Client: My target is an ABM domain-containing protein from Bacteroidota, or possibly one domain of it: MIIRIVKMGFLPDQIDAFLENFEQNKEKIRNFEGCSHLKLLRDTHQTNQFFTYSHWESEEHLNNYRNSALFKGVWANTKNKFSQRPEAWSVIEA

My starting binder is a nanobody: EVQLVESGGGLVQAGGSLRLFCAASGFVDSNLWDAWLRQAPGKRREWVALISGDGDTDYAKSVKDRFTISRDNAKNTVSLQMNSLKPEDTAIYFCAKLRDPYSVNPTSWGQGTQVTVSS

Where do they meet?

Consultant: The site spans target helices (R66, N67, F71, K72, W75, K79), strands (R4, V6, E87 to S90) and loops (L11, F82, R85, P86). Numbering is sequential along each chain, with no antibody scheme.

In the binder's CDR3 loop, D100 forms salt bridges with target R4 and R66, P101 rests on target F71 and W75, and Y102 and V104 pair backbones with target A88. Binder W33, L50, D56, D58 and Y102 also gather around target W75. These structures and outcomes are all computed, with no assay behind them.

Client: Would the D100N design be a stronger or a weaker candidate for binding?

Consultant: Much weaker, the prediction suggests. Asparagine keeps roughly the shape of aspartate but lacks the charge that pairs with target R4 and R66. The binder can no longer be placed reliably, so that charge probably anchors CDR3.

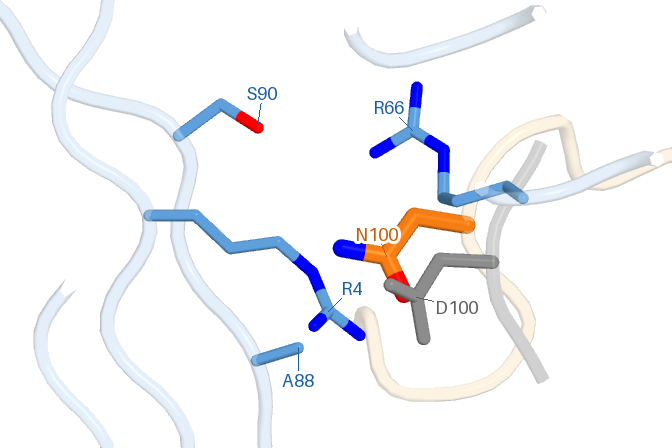
D100N laid onto the earlier pose near target R4 and R66, with the old side chain gray, the new one orange and target residues blue. These views use one predicted model apiece and draw its polar contacts as dashes; the description keeps to bonds found in a majority of the models.

Client: Up, down or flat: how do L50V and L98R together affect binding?

Consultant: Sharply down, as modelled. Binder L50 in CDR2 leans on target W75, while L98 in CDR3 only grazes target R85. Valine has less reach, and arginine might repel R85, but no dependable pose emerges and neither change can be singled out.

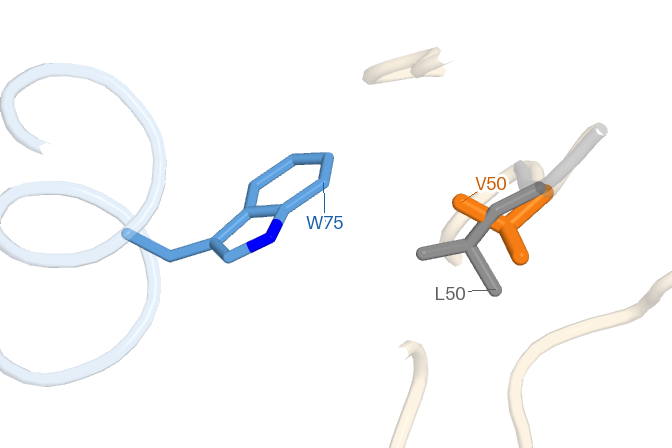
L50V laid onto the earlier pose beside target W75.

Client: What's the binding verdict on D100Y?

Consultant: Unfavorable: far weaker predicted binding. A bulky neutral ring replaces the acid that bridges target R4 and R66, and the binder's placement becomes uncertain. Since the compact asparagine also fares badly, lost charge is the likely common cause.

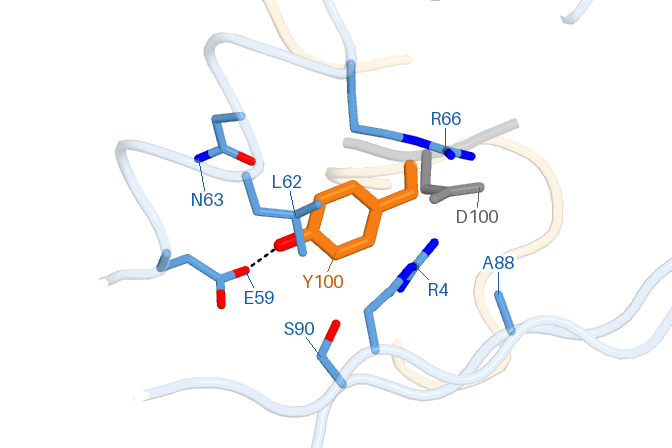
D100Y with target R4, L62, N63 and R66.

Client: Is S103T a stronger or a weaker candidate?

Consultant: Neither; it is predicted to be equivalent. This CDR3 serine only brushes target R85 and A88, and threonine finds no lasting partner. Binder Y102 gains some packing while W33, L50 and D56 lose some. The starting design remains the running best.

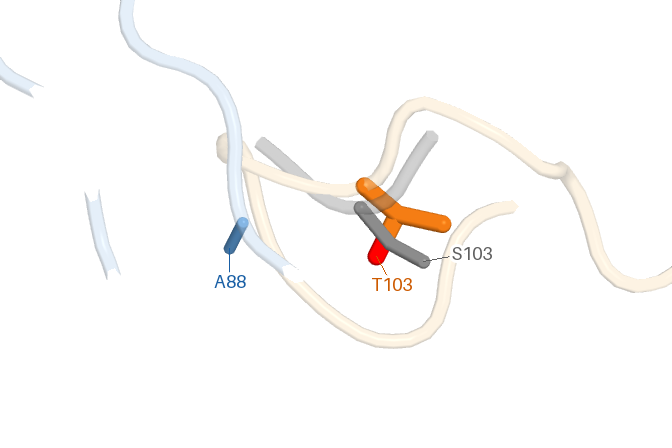
S103T beside target A88.

Client: Up, down or flat for R99P with S103E?

Consultant: Up, by a large predicted margin. Binder E103 reaches target R4 and R66, adding salt bridges alongside those of binder D100. At binder position 99, a backbone hydrogen bond to target R66 gives way to proline packing against it.

A second acid suits those arginines, and proline may steady the loop while removing a positive charge near them, though the credit can't be divided. Both changes carry forward in the new running best.

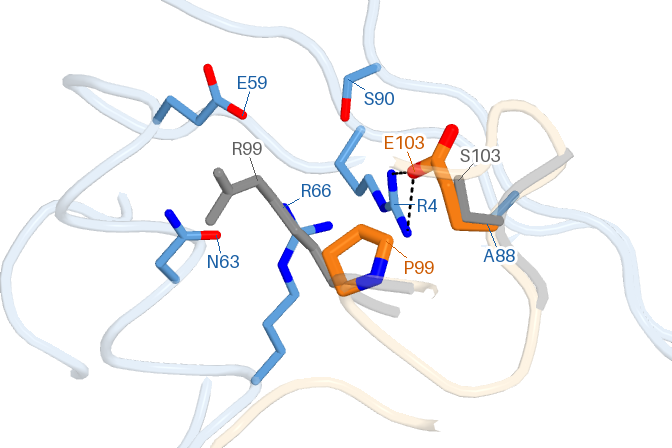
R99P and S103E with target R4, N63 and R66.

Client: What's the verdict on Y102T?

Consultant: Unfavorable: much weaker binding is expected. The binder's tyrosine hydrogen-bonds to target W75 and lies against W75, F82, R85, P86 and E87. Threonine gains a hydrogen bond to target R4, but its packing shrinks to W75 and P86, and binder V104 loses its backbone bond to target A88. Threonine is probably too small and polar for this space.

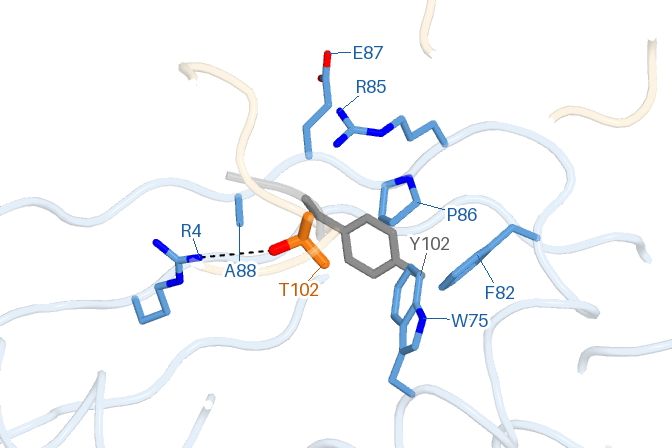
Y102T among target R4, W75, F82 and P86.

Client: Would E103D plus V104T be stronger or weaker?

Consultant: Far weaker, by prediction. The shorter acid at binder 103 loses the salt bridges to target R4 and R66. Its neighbor at 104 gives up packing on target E87 and W89, and the backbone bond to A88. Reach may matter as well as charge, but this pair alone can't establish that.

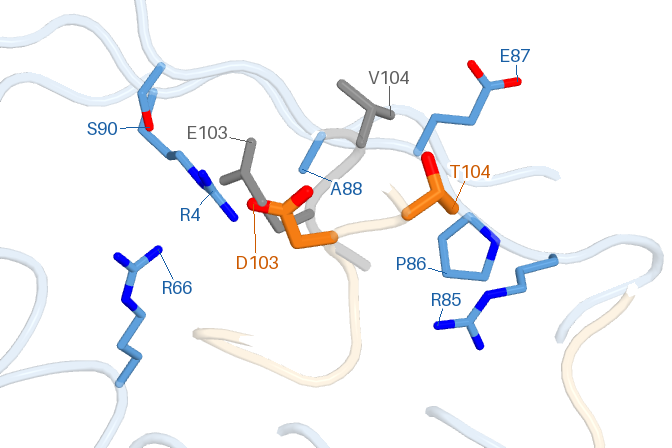
E103D and V104T with target R4, R66, R85 and A88.

Client: And V104T alone: up, down or flat?

Consultant: Flat, as computed. Threonine, similar in shape to valine, loses the packing on target E87 and W89 but still hydrogen-bonds to the backbone of A88. That points to E103D, alone or in combination, as the trouble in the previous design. The running best keeps V104.

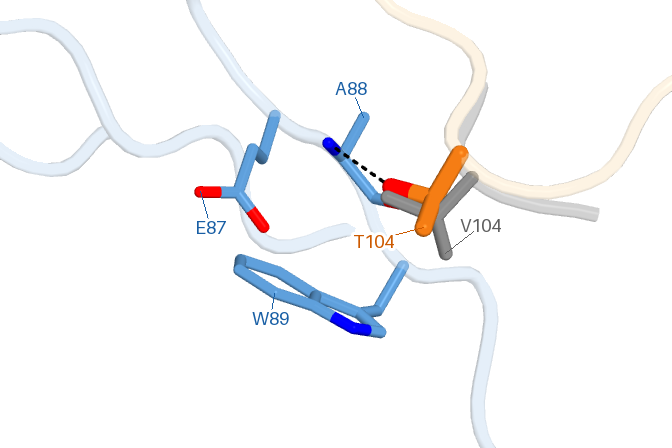
V104T beside target E87, A88 and W89.

Client: What's the verdict on L50Y with Y102I?

Consultant: Unfavorable: weaker predicted binding. In the running best, binder L50 rests against target R85; tyrosine instead packs on and hydrogen-bonds to target W75. Binder I102 keeps the backbone pairing and touches target V6 and A88, but loses F82, R85, E87 and the hydrogen bond to W75. Either change could be responsible.

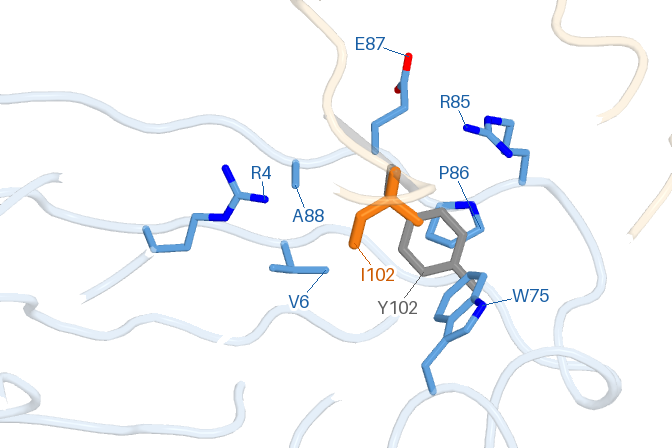
Y102I among target V6, W75, P86 and A88.

Client: Does W33M make a stronger or a weaker candidate?

Consultant: A much weaker one, the prediction says. This CDR1 tryptophan sits against target W75, and with methionine there is no trustworthy pose. The broad, rigid ring may support both that contact and the neighboring binder loops in a way a flexible chain can't.

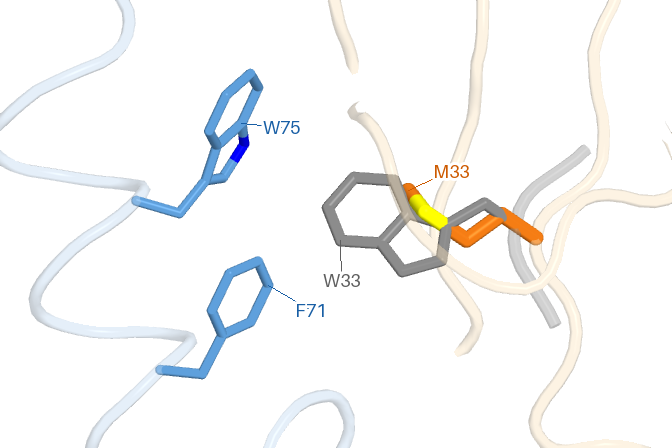
W33M near target F71 and W75.

Client: Up, down or flat for L50E?

Consultant: Steeply down in the prediction. Glutamate turns leucine's packing on target R85 into a salt bridge, but binder Y102 loses contact with target E87, and binder V104 loses its backbone bond to target A88. The new charge pair seems to come at the expense of CDR3's fit along the strand.

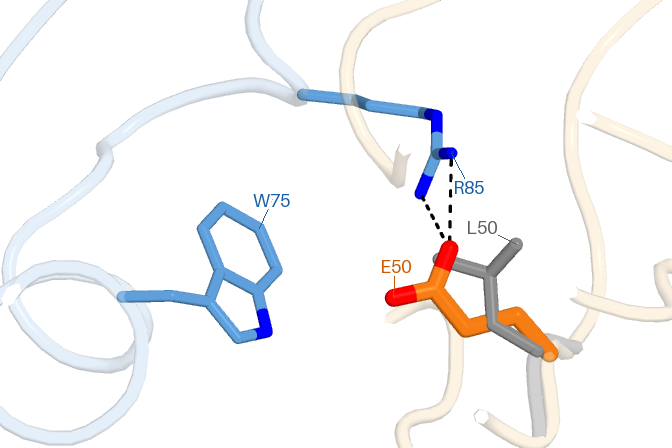
L50E with target W75 and R85.

Client: What's the verdict on L50Y by itself?

Consultant: Unfavorable: far weaker modelled binding. The ring again trades target R85 for W75, while binder D56 shifts from target W75 to K79 and binder Y102 loses target F82 and E87. The extra bulk may unsettle its neighbors. The drop is milder with Y102I present, which suggests L50Y is the liability in that pair.

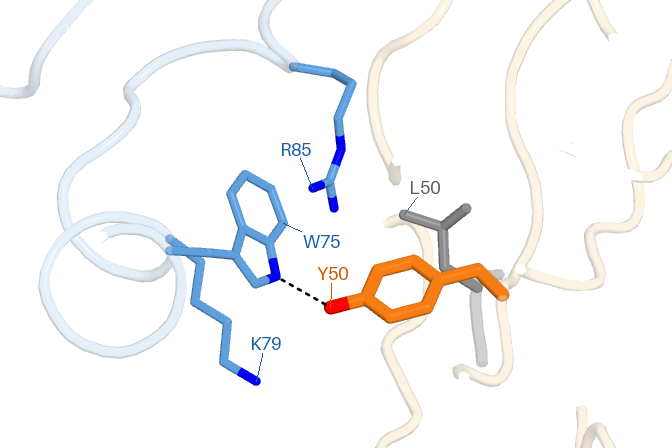
L50Y with target W75, K79 and R85.

Client: Stronger or weaker with D100N and E103K?

Consultant: Much weaker is the expectation. Both binder acids bridge target R4 and R66; this design neutralizes one and reverses the other. No reliable pose remains, consistent with those arginines needing negative partners.

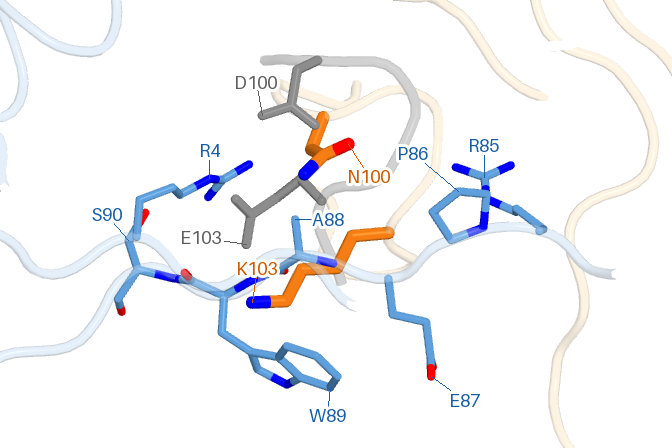
D100N and E103K laid onto the earlier pose near target R4, R85 and A88.

Client: Up, down or flat for N31S with V104G?

Consultant: Predicted to go far down. Binder N31 in CDR1 lies against target N67, which serine hardly reaches. Glycine at binder 104 loses valine's hold on target E87, A88 and W89. It may make CDR3 too flexible to pair well with the strand, but both changes remove contact, so the blame is unresolved.

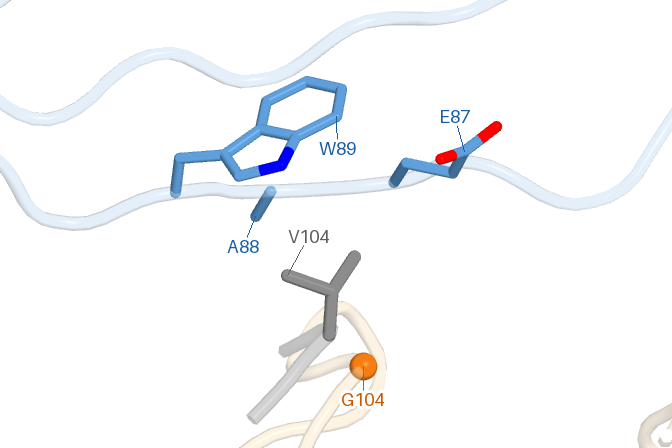
V104G beside target E87, A88 and W89.

Client: What's the verdict on P99N with Y102F?

Consultant: Unfavorable: much weaker computed binding. Binder N99 still touches target R66. Binder F102 loses the hydrogen bond to target W75 and contact with R85 and E87, while gaining packing on V6 and A88. The contacts don't clearly explain so large a drop; losing proline's rigidity may contribute.

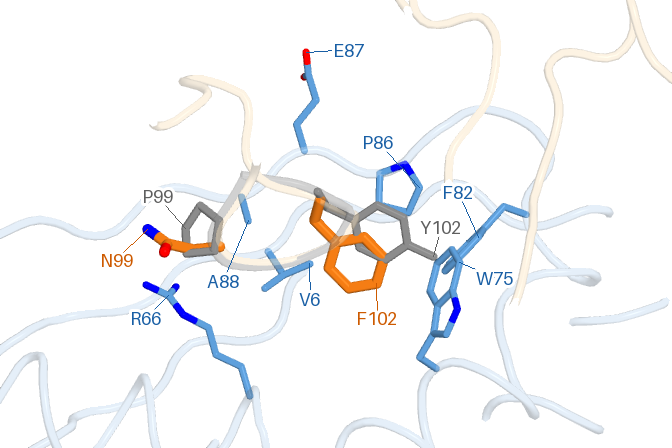
P99N and Y102F with target V6, R66, W75 and F82.

Client: Would N31K be stronger or weaker?

Consultant: Stronger, according to the prediction. Lysine lies against target N67 just as asparagine does, and nothing else shifts, so the contacts leave the gain unexplained. K31 joins P99 and E103 in the running best.

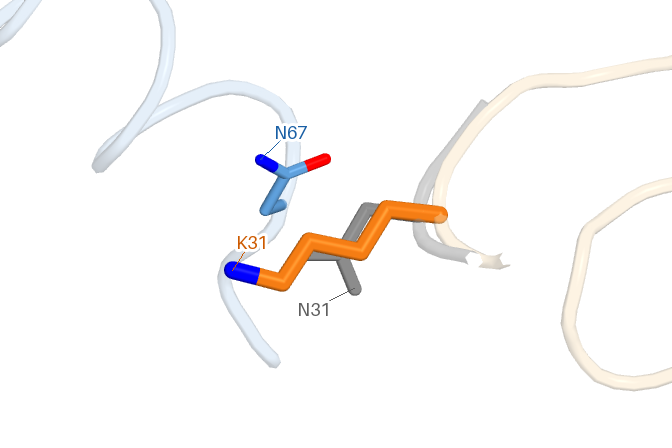
N31K beside target N67.

Client: Up, down or flat for Y102M?

Consultant: Up, as modelled. Methionine gives up the hydrogen bond to target W75 and the contact with F82, but reaches target V6 and F71. It keeps the packing on W75, P86 and E87 and the backbone pairing with A88. A long, flexible, nonpolar chain seems to fit this largely hydrophobic pocket, with no need for a hydroxyl. M102 carries forward.

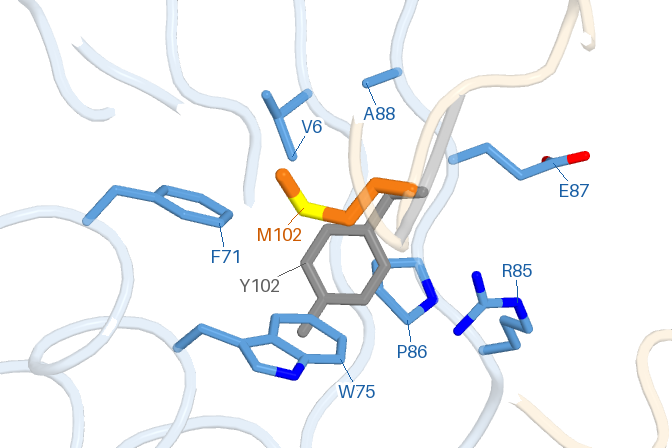
Y102M among target V6, F71, W75 and P86.

Client: What's the verdict on K31F with P101G?

Consultant: Unfavorable: far weaker binding is predicted. Binder F31 still meets target N67. Binder G101 keeps the backbone bond to target R85 but loses proline's packing on F71 and W75, and binder T57 loses its bond to target K79. Losing the proline ring is a plausible cause, though it isn't isolated here.

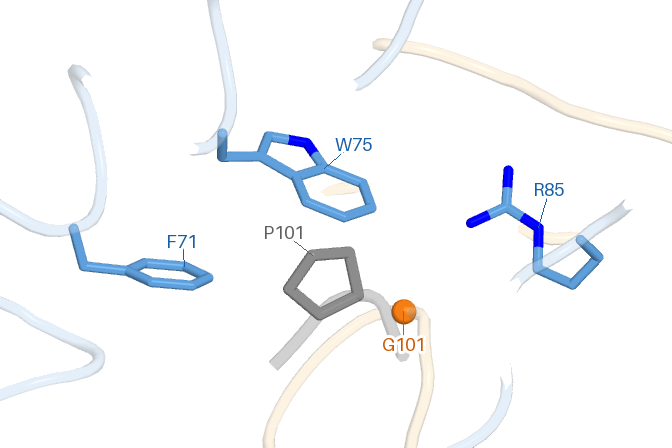
P101G with target F71, W75 and R85.

Client: Would L50Y with M102Y be stronger or weaker?

Consultant: Much weaker, by prediction. Binder Y50 again turns from target R85 to W75, and the restored Y102 packs in its pocket without contacting target E87 or regaining its hydrogen bond to W75. Binder K31, W33 and T57 lose target N67, W75 and K79, respectively. Each change looks unfavorable in earlier comparisons, so both may contribute.

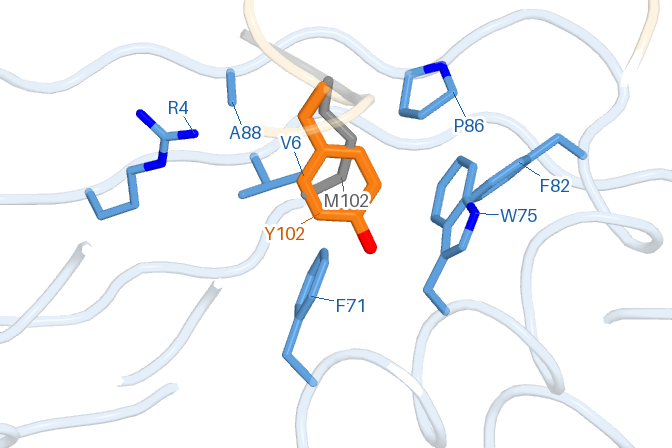
M102Y among target V6, F71, W75 and A88.

Client: Which design comes out best overall?

Consultant: The one carrying N31K, R99P, Y102M and S103E, which has a confidently modelled interface and is predicted to bind far better than the start: EVQLVESGGGLVQAGGSLRLFCAASGFVDSKLWDAWLRQAPGKRREWVALISGDGDTDYAKSVKDRFTISRDNAKNTVSLQMNSLKPEDTAIYFCAKLPDPMEVNPTSWGQGTQVTVSS

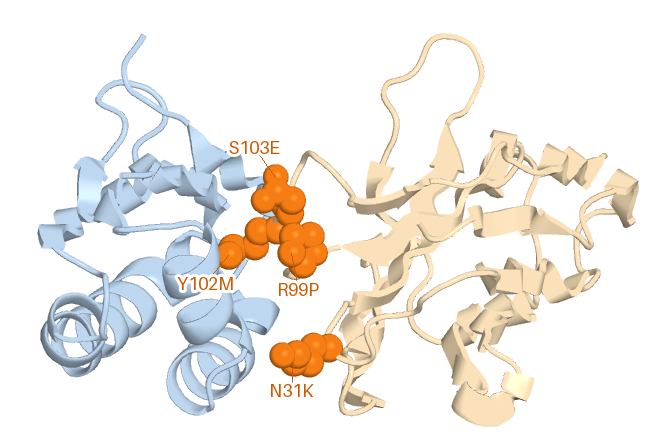
The whole final complex, with the target pale blue, the binder pale orange and side chains that differ from the start as orange spheres.

Client: So what does this target want from a binder?

Consultant: The predictions favor a CDR3 that offers two acids to target R4 and R66: aspartate at 100 and glutamate, with its longer reach, at 103. They favor proline at binder 99 and 101, though that evidence comes from paired changes. At binder 102 they prefer methionine, reaching target V6, F71 and W75 while its backbone pairs with A88. Binder 104 accepts valine or threonine, both able to hydrogen-bond to target A88.

Outside CDR3, they favor binder W33 against target W75, L50 against target R85 and, for unclear reasons, K31 by target N67.

They argue against neutralizing, reversing or shortening the acids, threonine at 102 and, more tentatively, glycine at 101 or 104. They also disfavor tyrosine or glutamate at 50, where a new hydrogen bond or salt bridge comes with lost contacts elsewhere in the interface.